# Reshaping a minibinder against a Variovorax DUF7281 domain

The binder covered a largely hydrophobic surface on a DUF7281 domain-containing protein from Variovorax: an exposed strand, the helices flanking it, and the nearby start of the chain. Every structure described here was computed, as was every gain, loss or tie in binding; nothing was measured.

Target sequence: MPYEVLLVCENLEPLLQLHEFTWLNEHVKGRPCMAIYRGGPRLFGTDAAARLLAHDDRPTLAFFDFDPKGLSMAASLPRREAVCLPPWPALREAVLAQKRTHLYTNSYQHSSAHLDAVDDASITLAWGRLRSLATGLNQEGFPR

Starting minibinder, 64 residues: MDIDDKFPDITIEELKKIFKKAGMDIEILEAEEVISISGKKITTLFLRNKKNPDEKIIVRFRLK

The predicted pose of the binder on its target:
Amino acid sequence: MPYEVLLVCENLEPLLQLHEFTWLNEHVKGRPCMAIYRGGPRLFGTDAAARLLAHDDRPTLAFFDFDPKGLSMAASLPRREAVCLPPWPALREAVLAQKRTHLYTNSYQHSSAHLDAVDDASITLAWGRLRSLATGLNQEGFPR
Amino acid sequence: MDIDDKFPDITIEELKKIFKKAGMDIEILEAEEVISISGKKITTLFLRNKKNPDEKIIVRFRLK
């Protein structure tokens, strides 16, 4: 098998800039990694990525926005081994500096019930951190 | 297009087998390559399912 882990990326620009996020290596752990664009309504649809995920049996890495929607998608990703976020101190600093509160409030209503019910330590930790700040950060704003 | 000439760890045949297992008969629309700081080739492929052209996917290989 040519890869050992499948990284699923929410947004196209971060996928094209994937090599810049050196902290991702903490989650990839030196394994051969294929990365895919999840898809979205504005570009490629989600059907091909979803079909691959349904038939592939590799562990997955969720590389999504740090907001309620992004965590909800991560919680739903099959075979998810990790929620790929920058180290907490750097992430916290970037969230506070950029003040993109709408990323939290826009998706809170639709995602909070799901996130509150998830029994997964990595999601629960990230969700608690996100709630403590009450503001989010898109992938494009993540530290490098 | 023969991926062996362009991608370090995956042939076109291997890529096609991966997607065929998922029910897709893929073709390459475009390819882009970047050399990482460590000298590893990172490749981005824009793919389409020939049997359903609305099914398109973007894949990238390997960060080392």

Each round altered the baseline, the best design up to that point, and was compared with it.

## The paired strands and flanking helices

Round 1 combined p.Phe19Leu and p.Arg60Thr. Binder Phe19 had rested on target Leu52, while binder Arg60 lay against target Leu15 and Leu16 and hydrogen-bonded to their backbones. With both changes in place, predicted binding was about the same, and the baseline stayed. Binder Leu19 still reached target Leu52, and binder Thr60 kept only target Leu15 and a backbone bond to target Ala35. The arginine's extra contacts therefore seemed dispensable.

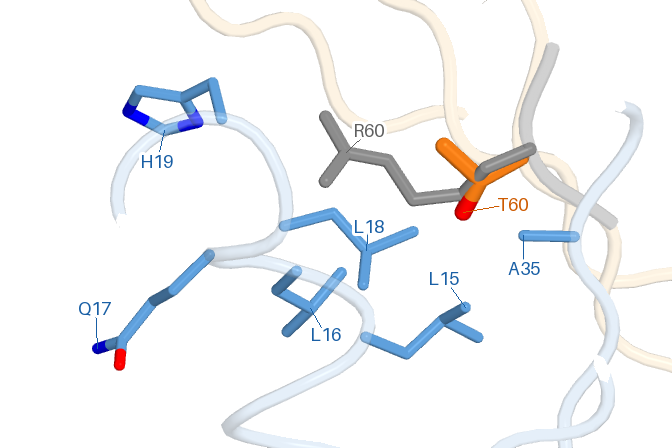
The p.Arg60Thr change near target Leu15, Leu16 and Ala35, with the old side chain gray, the new one orange and target residues blue. These views use one predicted model apiece and draw its polar contacts as dashes; a bond that most other predictions lack is treated as absent in the text.

Round 2 tried p.Arg60Thr again, with p.Lys40Asn and p.Ile58Val. Binder Lys40 had no lasting target contact; binder Ile58 touched target Leu12, Leu15, Tyr37 and Phe44. The set was likely an improvement and became the baseline. Binder Val58 kept those partners and its backbone bond to target Tyr37, Thr60 behaved as before, and Asn40 stayed clear of the target. The contacts did not explain the gain.

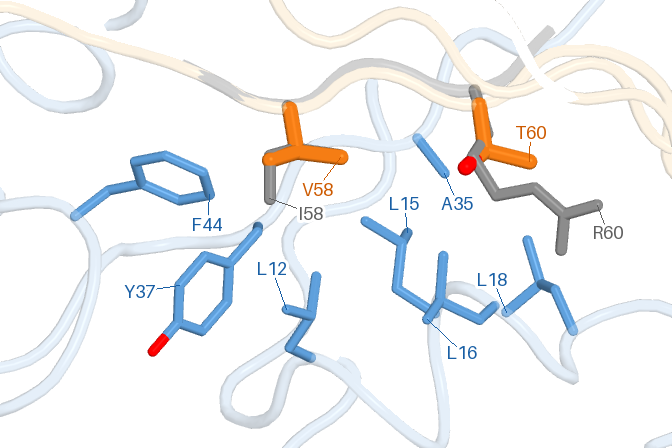
The p.Ile58Val and p.Arg60Thr changes beside target Leu12, Leu15, Ala35, Tyr37 and Phe44.

Round 3 introduced p.Ile10Val and p.Ala22Tyr. Binder Ile10 had touched target Pro2, and binder Ala22 sat against target Arg51, Leu52 and His55. The pair made the modelled binder less sticky and was dropped. Binder Val10 kept its contact, but Tyr22 traded target Arg51 and Leu52 for Met1 and a hydrogen bond to Asp56. The ring may have been too large to sit close against that target helix.

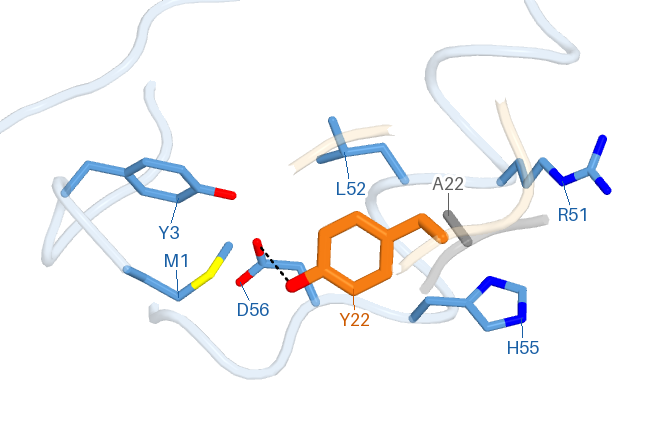
The p.Ala22Tyr change among target Met1, Arg51, Leu52, His55 and Asp56.

Round 4 brought p.Lys21Tyr, p.Phe46Tyr, p.Thr60Ile and p.Arg62Glu. Binder Lys21 had grazed target His55, Phe46 met target Phe44, Thr60 met target Leu15, and Arg62 had no steady partner. The binder ended up with poorer predicted binding, so none was kept. Binder Tyr21 now leaned on target His55, while the other positions kept their previous contacts, leaving no evident cause.

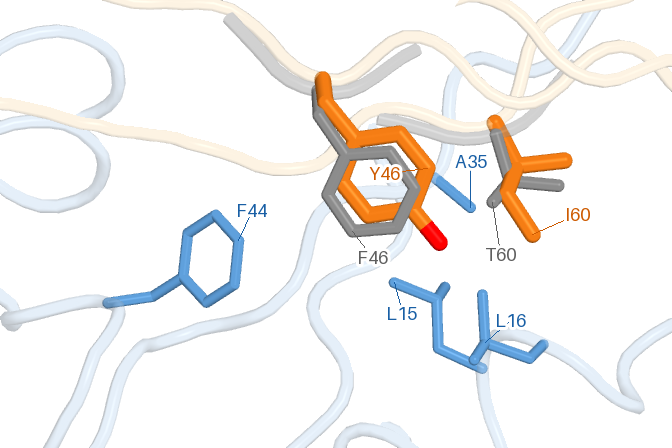
The p.Thr60Ile and p.Phe46Tyr changes near target Leu15, Leu16, Ala35 and Phe44.

Round 5 tested p.Met24Ser, p.Phe46Met and p.Glu55Phe. Binder Met24 had covered target Ala48, Arg51 and Leu52, and Phe46 touched target Phe44. Binder Glu55 formed a salt bridge with target Arg51, though it also lay near the like-charged target Asp47. The computed interaction suffered badly, and the variant was discarded. The binder adopted a different pose, with Ser24 and Met46 disengaged and Phe55 against target Leu18, Val28 and Cys33. Removing a hydrophobic anchor and a charge pair together probably released the target's Arg51 helix.

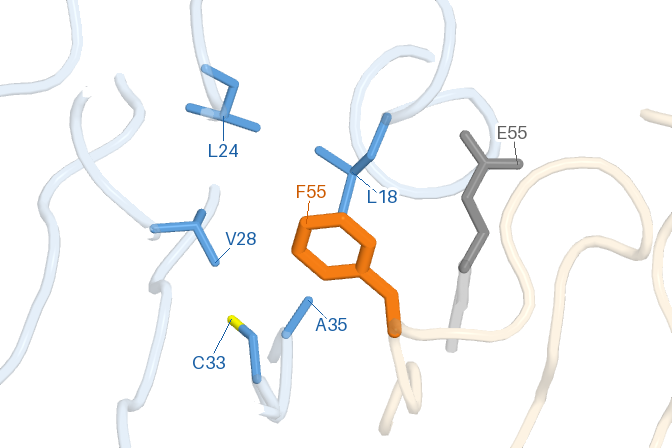
The p.Glu55Phe change near target Leu18, Val28 and Cys33, with the old binder laid onto the new pose.

Round 6 combined p.Ile10Tyr, p.Ile57Asp, p.Val58Ile and p.Leu63Val. Binder Ile10 had touched target Pro2, Ile57 nestled against target Ile36, Ala48 and Ala49, Val58 held the target patch around Leu12, and Leu63 had no stable contact. With these changes, predicted binding was far weaker, and the baseline stood. No reliable pose emerged. Binder Asp57 was the main suspect, since burying a charge among nonpolar groups is costly, whereas Ile58 had been accommodated in the starting design.

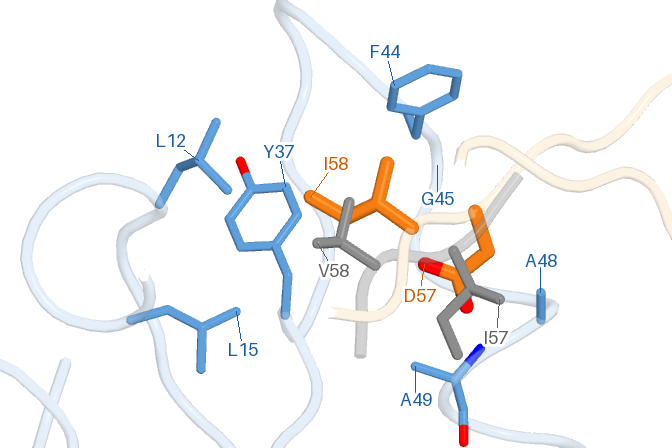
The p.Val58Ile and p.Ile57Asp changes near target Leu12, Tyr37, Phe44, Ala48 and Ala49.

## The end of the binder's third strand

Round 7 made p.Arg62Ile and p.Leu63Lys, at two binder positions without steady target contacts. The pair was likely an improvement and was carried forward. Binder Ile62 settled on target Leu18 and Cys33, forming a backbone bond to the latter, while Lys63 only brushed target Pro2. The pose shifted, bringing binder Leu15 and Phe19 onto target Met34 and binder Glu14 onto target Pro2. Isoleucine favors strands, and plausibly extended the pairing while covering a nonpolar spot.

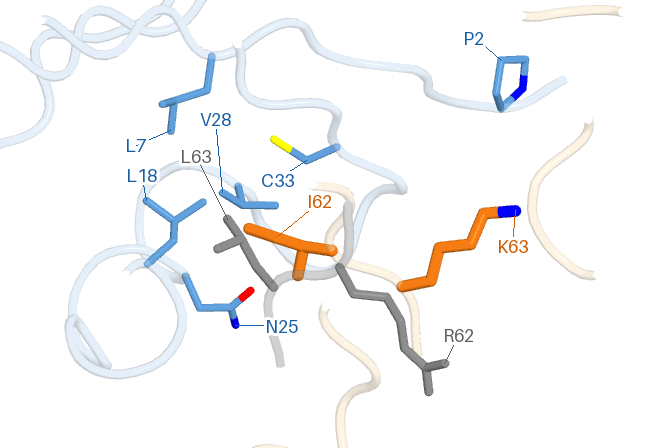
The p.Arg62Ile and p.Leu63Lys changes near target Pro2, Leu18 and Cys33.

Round 8 introduced p.Leu15Arg and p.Phe61Val, replacing two binder residues that both pressed on target Met34. They rendered the modelled binder much less sticky and were rejected. Neither replacement held the target, the pose shifted, and binder Phe19 also left target Met34. A charge and a shorter side chain had apparently dismantled the hydrophobic cluster around that methionine.

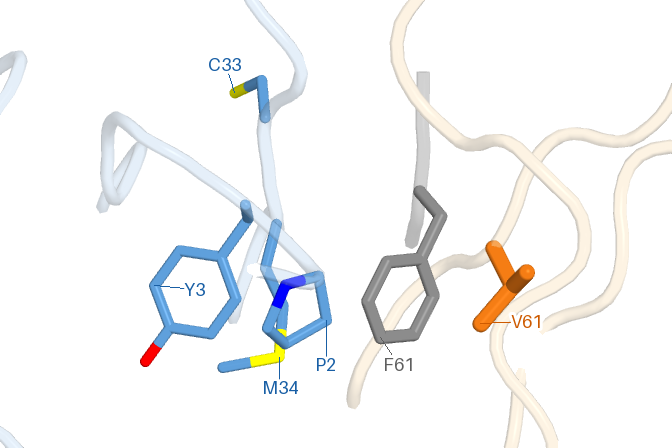
The p.Phe61Val change near target Pro2, Tyr3, Cys33 and Met34.

Round 9 tried p.Phe46Ile, p.Lys56Phe and p.Ile62Arg. Binder Phe46 had skimmed target Leu16, Lys56 lay on target Phe44, and Ile62 covered target Leu18 and Cys33. The binder came out binding worse in the prediction, leaving the baseline unchanged. Binder Ile46 and Phe56 both met target Phe44. Binder Arg62 kept the backbone bond and hydrogen-bonded to target Asn25, but gave up the nonpolar packing. In the shifted pose, binder Leu15 and Phe19 left target Met34, losses that the added polar bond apparently could not offset.

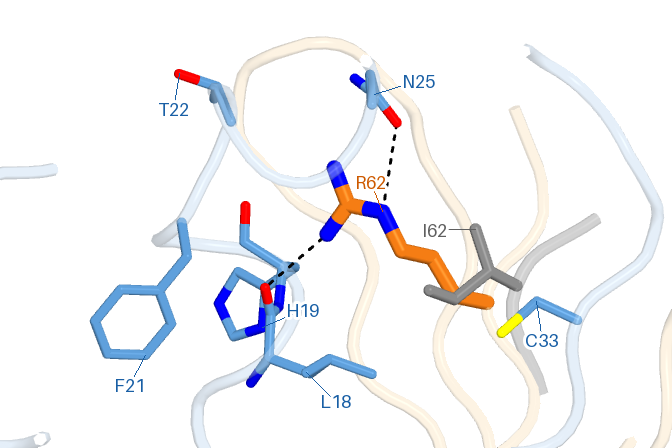
The p.Ile62Arg change beside target Leu18, Asn25 and Cys33.

Round 10 combined p.Ile18Tyr, p.Val59Met, p.Phe61Trp and p.Lys63Gln. Binder Ile18 had touched target Pro2 and Tyr3, Val59 target Met34 and Ile36, and Phe61 target Met34, while Lys63 brushed target Pro2. The predicted interaction suffered greatly, and the set was dropped. Binder Tyr18 gained hydrogen bonds to target Tyr3 and Asp56, but the pose shifted, Met59 lost target Ile36, Trp61 merely grazed target Cys33, and Gln63 held nothing. Three larger side chains may have overcrowded the space around target Met34.

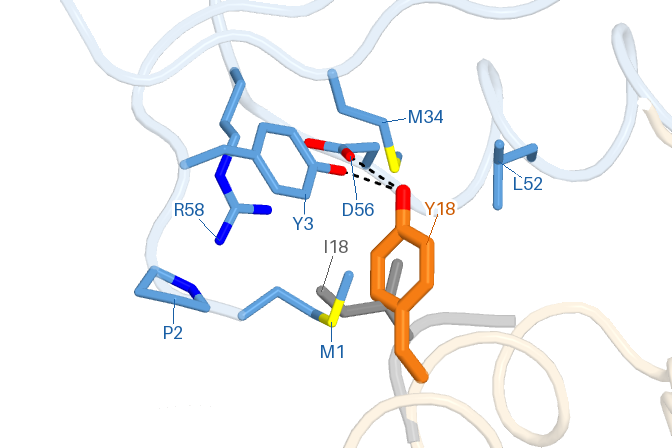
The p.Ile18Tyr change among target Met1, Tyr3, Met34, Leu52 and Asp56.

Round 11 shortened two side chains through p.Glu14Asp and p.Ile62Val. Binder Glu14 had touched target Pro2 and hydrogen-bonded to the backbone of target Met1; binder Ile62 covered target Leu18 and Cys33. With both in place, predicted binding was weaker, and neither was retained. Binder Asp14 lost its contacts, Val62 kept only the backbone bond, and binder Leu15 and Phe19 left target Met34. Each replacement seemed one carbon too short, though their effects could not be separated.

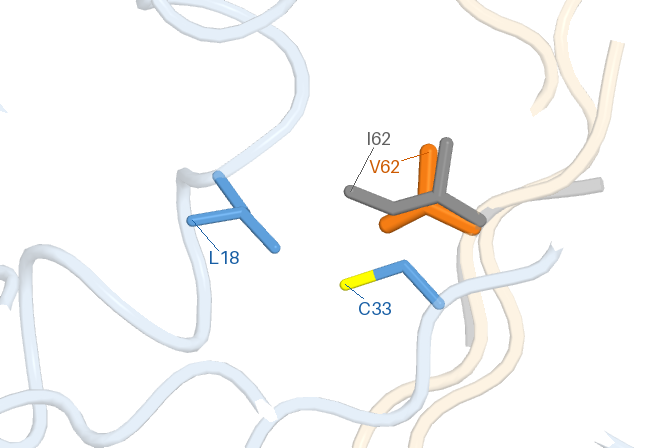
The p.Ile62Val change beside target Leu18 and Cys33.

## The binder's helix and the target's Met34 patch

Round 12 tested p.Phe19His, p.Glu55Asn and p.Phe61Tyr. Binder Phe19 had spanned target Met34 and Leu52, Phe61 touched target Met34, and Glu55 engaged target Ala48 and Arg51. The trio was likely a major setback and was discarded. Binder His19 kept only target Leu52, Asn55 lost the salt bridge, and Tyr61 turned to target Pro2, Tyr3 and Pro32, hydrogen-bonding to the Pro2 backbone. The more polar rings probably suited the methionine poorly.

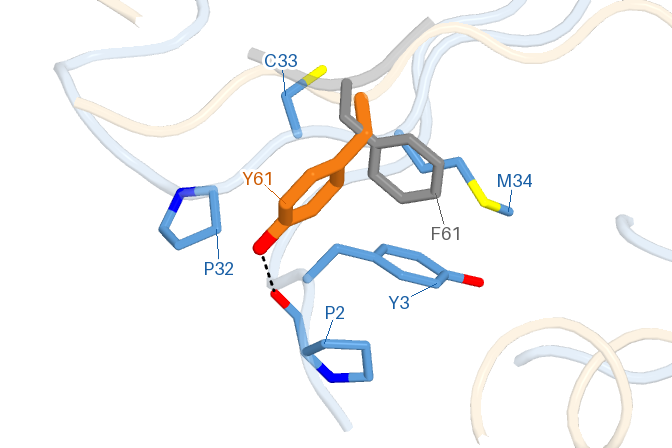
The p.Phe61Tyr change near target Pro2, Tyr3, Pro32 and Met34.

Round 13 brought p.Phe19Met, p.Lys21Arg and p.Phe61Met. Both binder phenylalanines had rested on target Met34, with Phe19 also on target Leu52, and binder Lys21 grazed target His55. The changes left the modelled binder far less sticky, so the baseline stayed. Binder Met19 scarcely reached target Leu52, Met61 had no steady partner, and Arg21 behaved like the lysine. Hydrophobicity alone seemed insufficient; the rings' shape and rigidity probably mattered too.

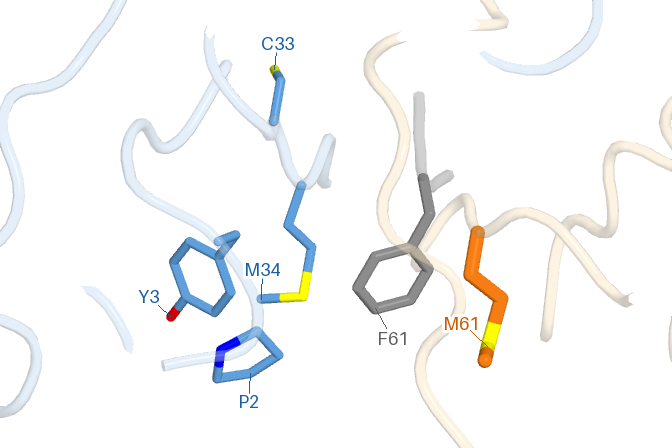
The p.Phe61Met change near target Pro2, Tyr3, Cys33 and Met34.

Round 14 paired p.Glu14Gln with p.Leu15Gln. Binder Glu14 had engaged target Met1 and Pro2, and binder Leu15 touched target Met34. The binder ended up binding far worse in the model, and both were rejected. Binder Gln14 only skimmed target Pro2, Gln15 made no lasting contact, and Phe19 slipped off target Met34. As with arginine earlier, a polar residue at binder position 15 may have unsettled the neighboring cluster.

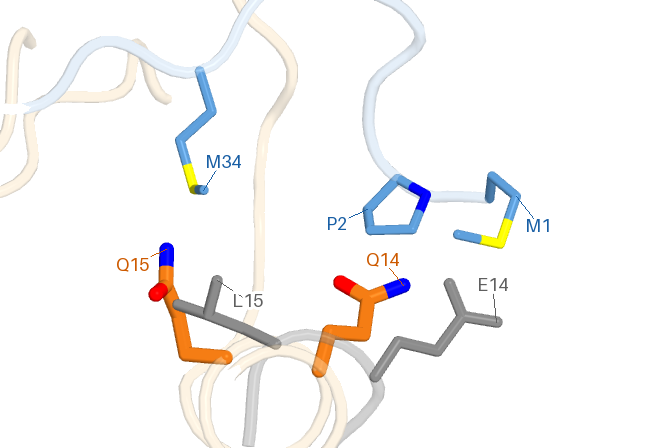
The p.Glu14Gln and p.Leu15Gln changes near target Met1, Pro2 and Met34.

## The strand face near target Leu12 and Leu15

Round 15 combined p.Thr11Ala, p.Leu15Val, p.Asp54Ser and p.Thr60Ala. Binder Thr11 had brushed target Pro2, Leu15 touched target Met34, Asp54 had no steady partner, and Thr60 lay on target Leu15. The predicted interaction benefited, and this became the baseline. Binder Val15 moved to target Pro2, Ala60 kept only its backbone bond to target Ala35, and Ala11 and Ser54 changed little. Binder Ser36 also gained target His19. Smaller side chains may have eased the fit, but no single change could be credited.

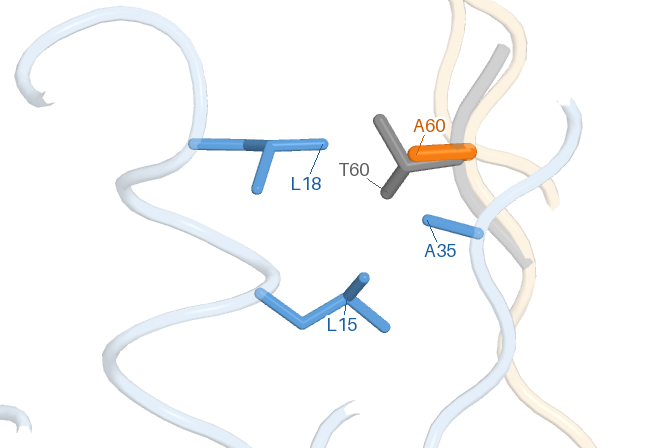
The p.Thr60Ala change beside target Leu15, Leu18 and Ala35.

Round 16 tried p.Phe46Tyr, p.Lys56Glu, p.Val58Ala and p.Phe61Trp. Binder Phe46 had touched target Leu16, Lys56 grazed target Leu43, Val58 covered target Leu12 and Leu15, and Phe61 met target Met34. With these in place, predicted binding was much weaker, and the set was dropped. Binder Tyr46 and Glu56 met target Phe44, while Ala58 kept only its backbone bond. Binder Trp61 still touched target Met34, but Phe19 no longer did. Uncovering the target leucines and crowding the methionine were both plausible causes.

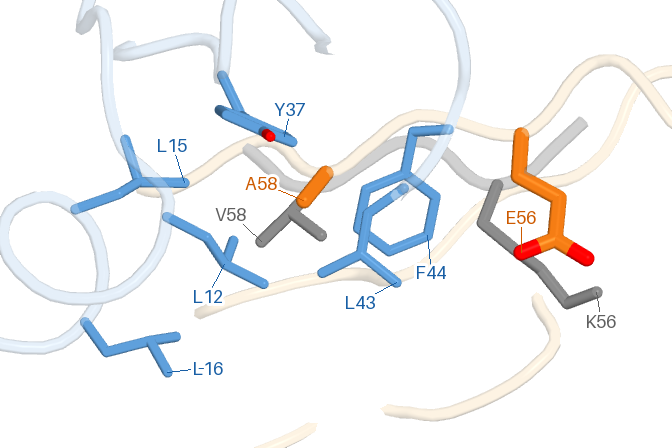
The p.Val58Ala and p.Lys56Glu changes near target Leu12, Leu15, Tyr37, Leu43 and Phe44.

## The whole interface

The best design came from round 15 and included the changes from rounds 2 and 7. It had a confidently modelled interface and was predicted to bind far better than the starting design.

Final sequence: MDIDDKFPDIAIEEVKKIFKKAGMDIEILEAEEVISISGNKITTLFLRNKKNPSEKIVVAFIKK

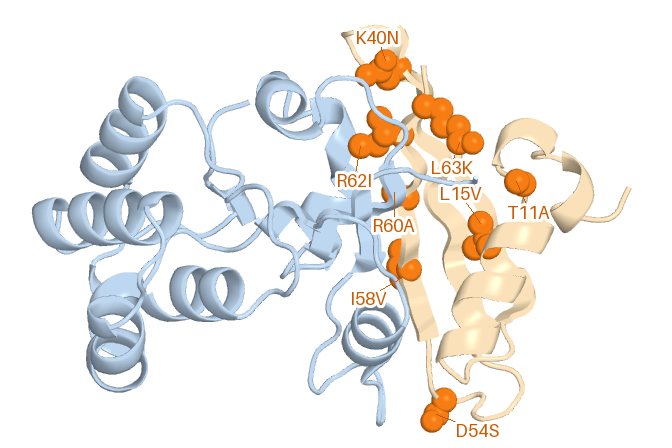
The final complex, with the target pale blue, the binder pale orange and side chains differing from the start as orange spheres.

The predictions favored a binder strand paired with target Cys33, Ala35 and Tyr37 through the backbones of binder positions 62, 60 and 58. Branched hydrophobic side chains suited this strand: binder Ile57 on target Ile36 and Ala48, Val58 on target Leu12 and Leu15, Val59 on target Met34 and Ile36, and Ile62 on target Leu18 and Cys33. Binder position 60 could be as small as alanine.

Around target Met34, the models preferred phenylalanine at binder positions 19 and 61. Toward the target's Pro2, they favored binder Glu14, Ile18 and a nonpolar residue at position 15. Against the target's Arg51 helix, they favored a small binder Ala22, a hydrophobic Met24 and the Glu55 salt bridge.

Because changes always came in groups, these preferences remained inferences. The predictions argued against polar or charged residues at binder positions 15 and 57, bulky rings at 18 and 22, shortening Ile62 or Val58, replacing Phe61, and trading hydrophobic packing for extra hydrogen bonds.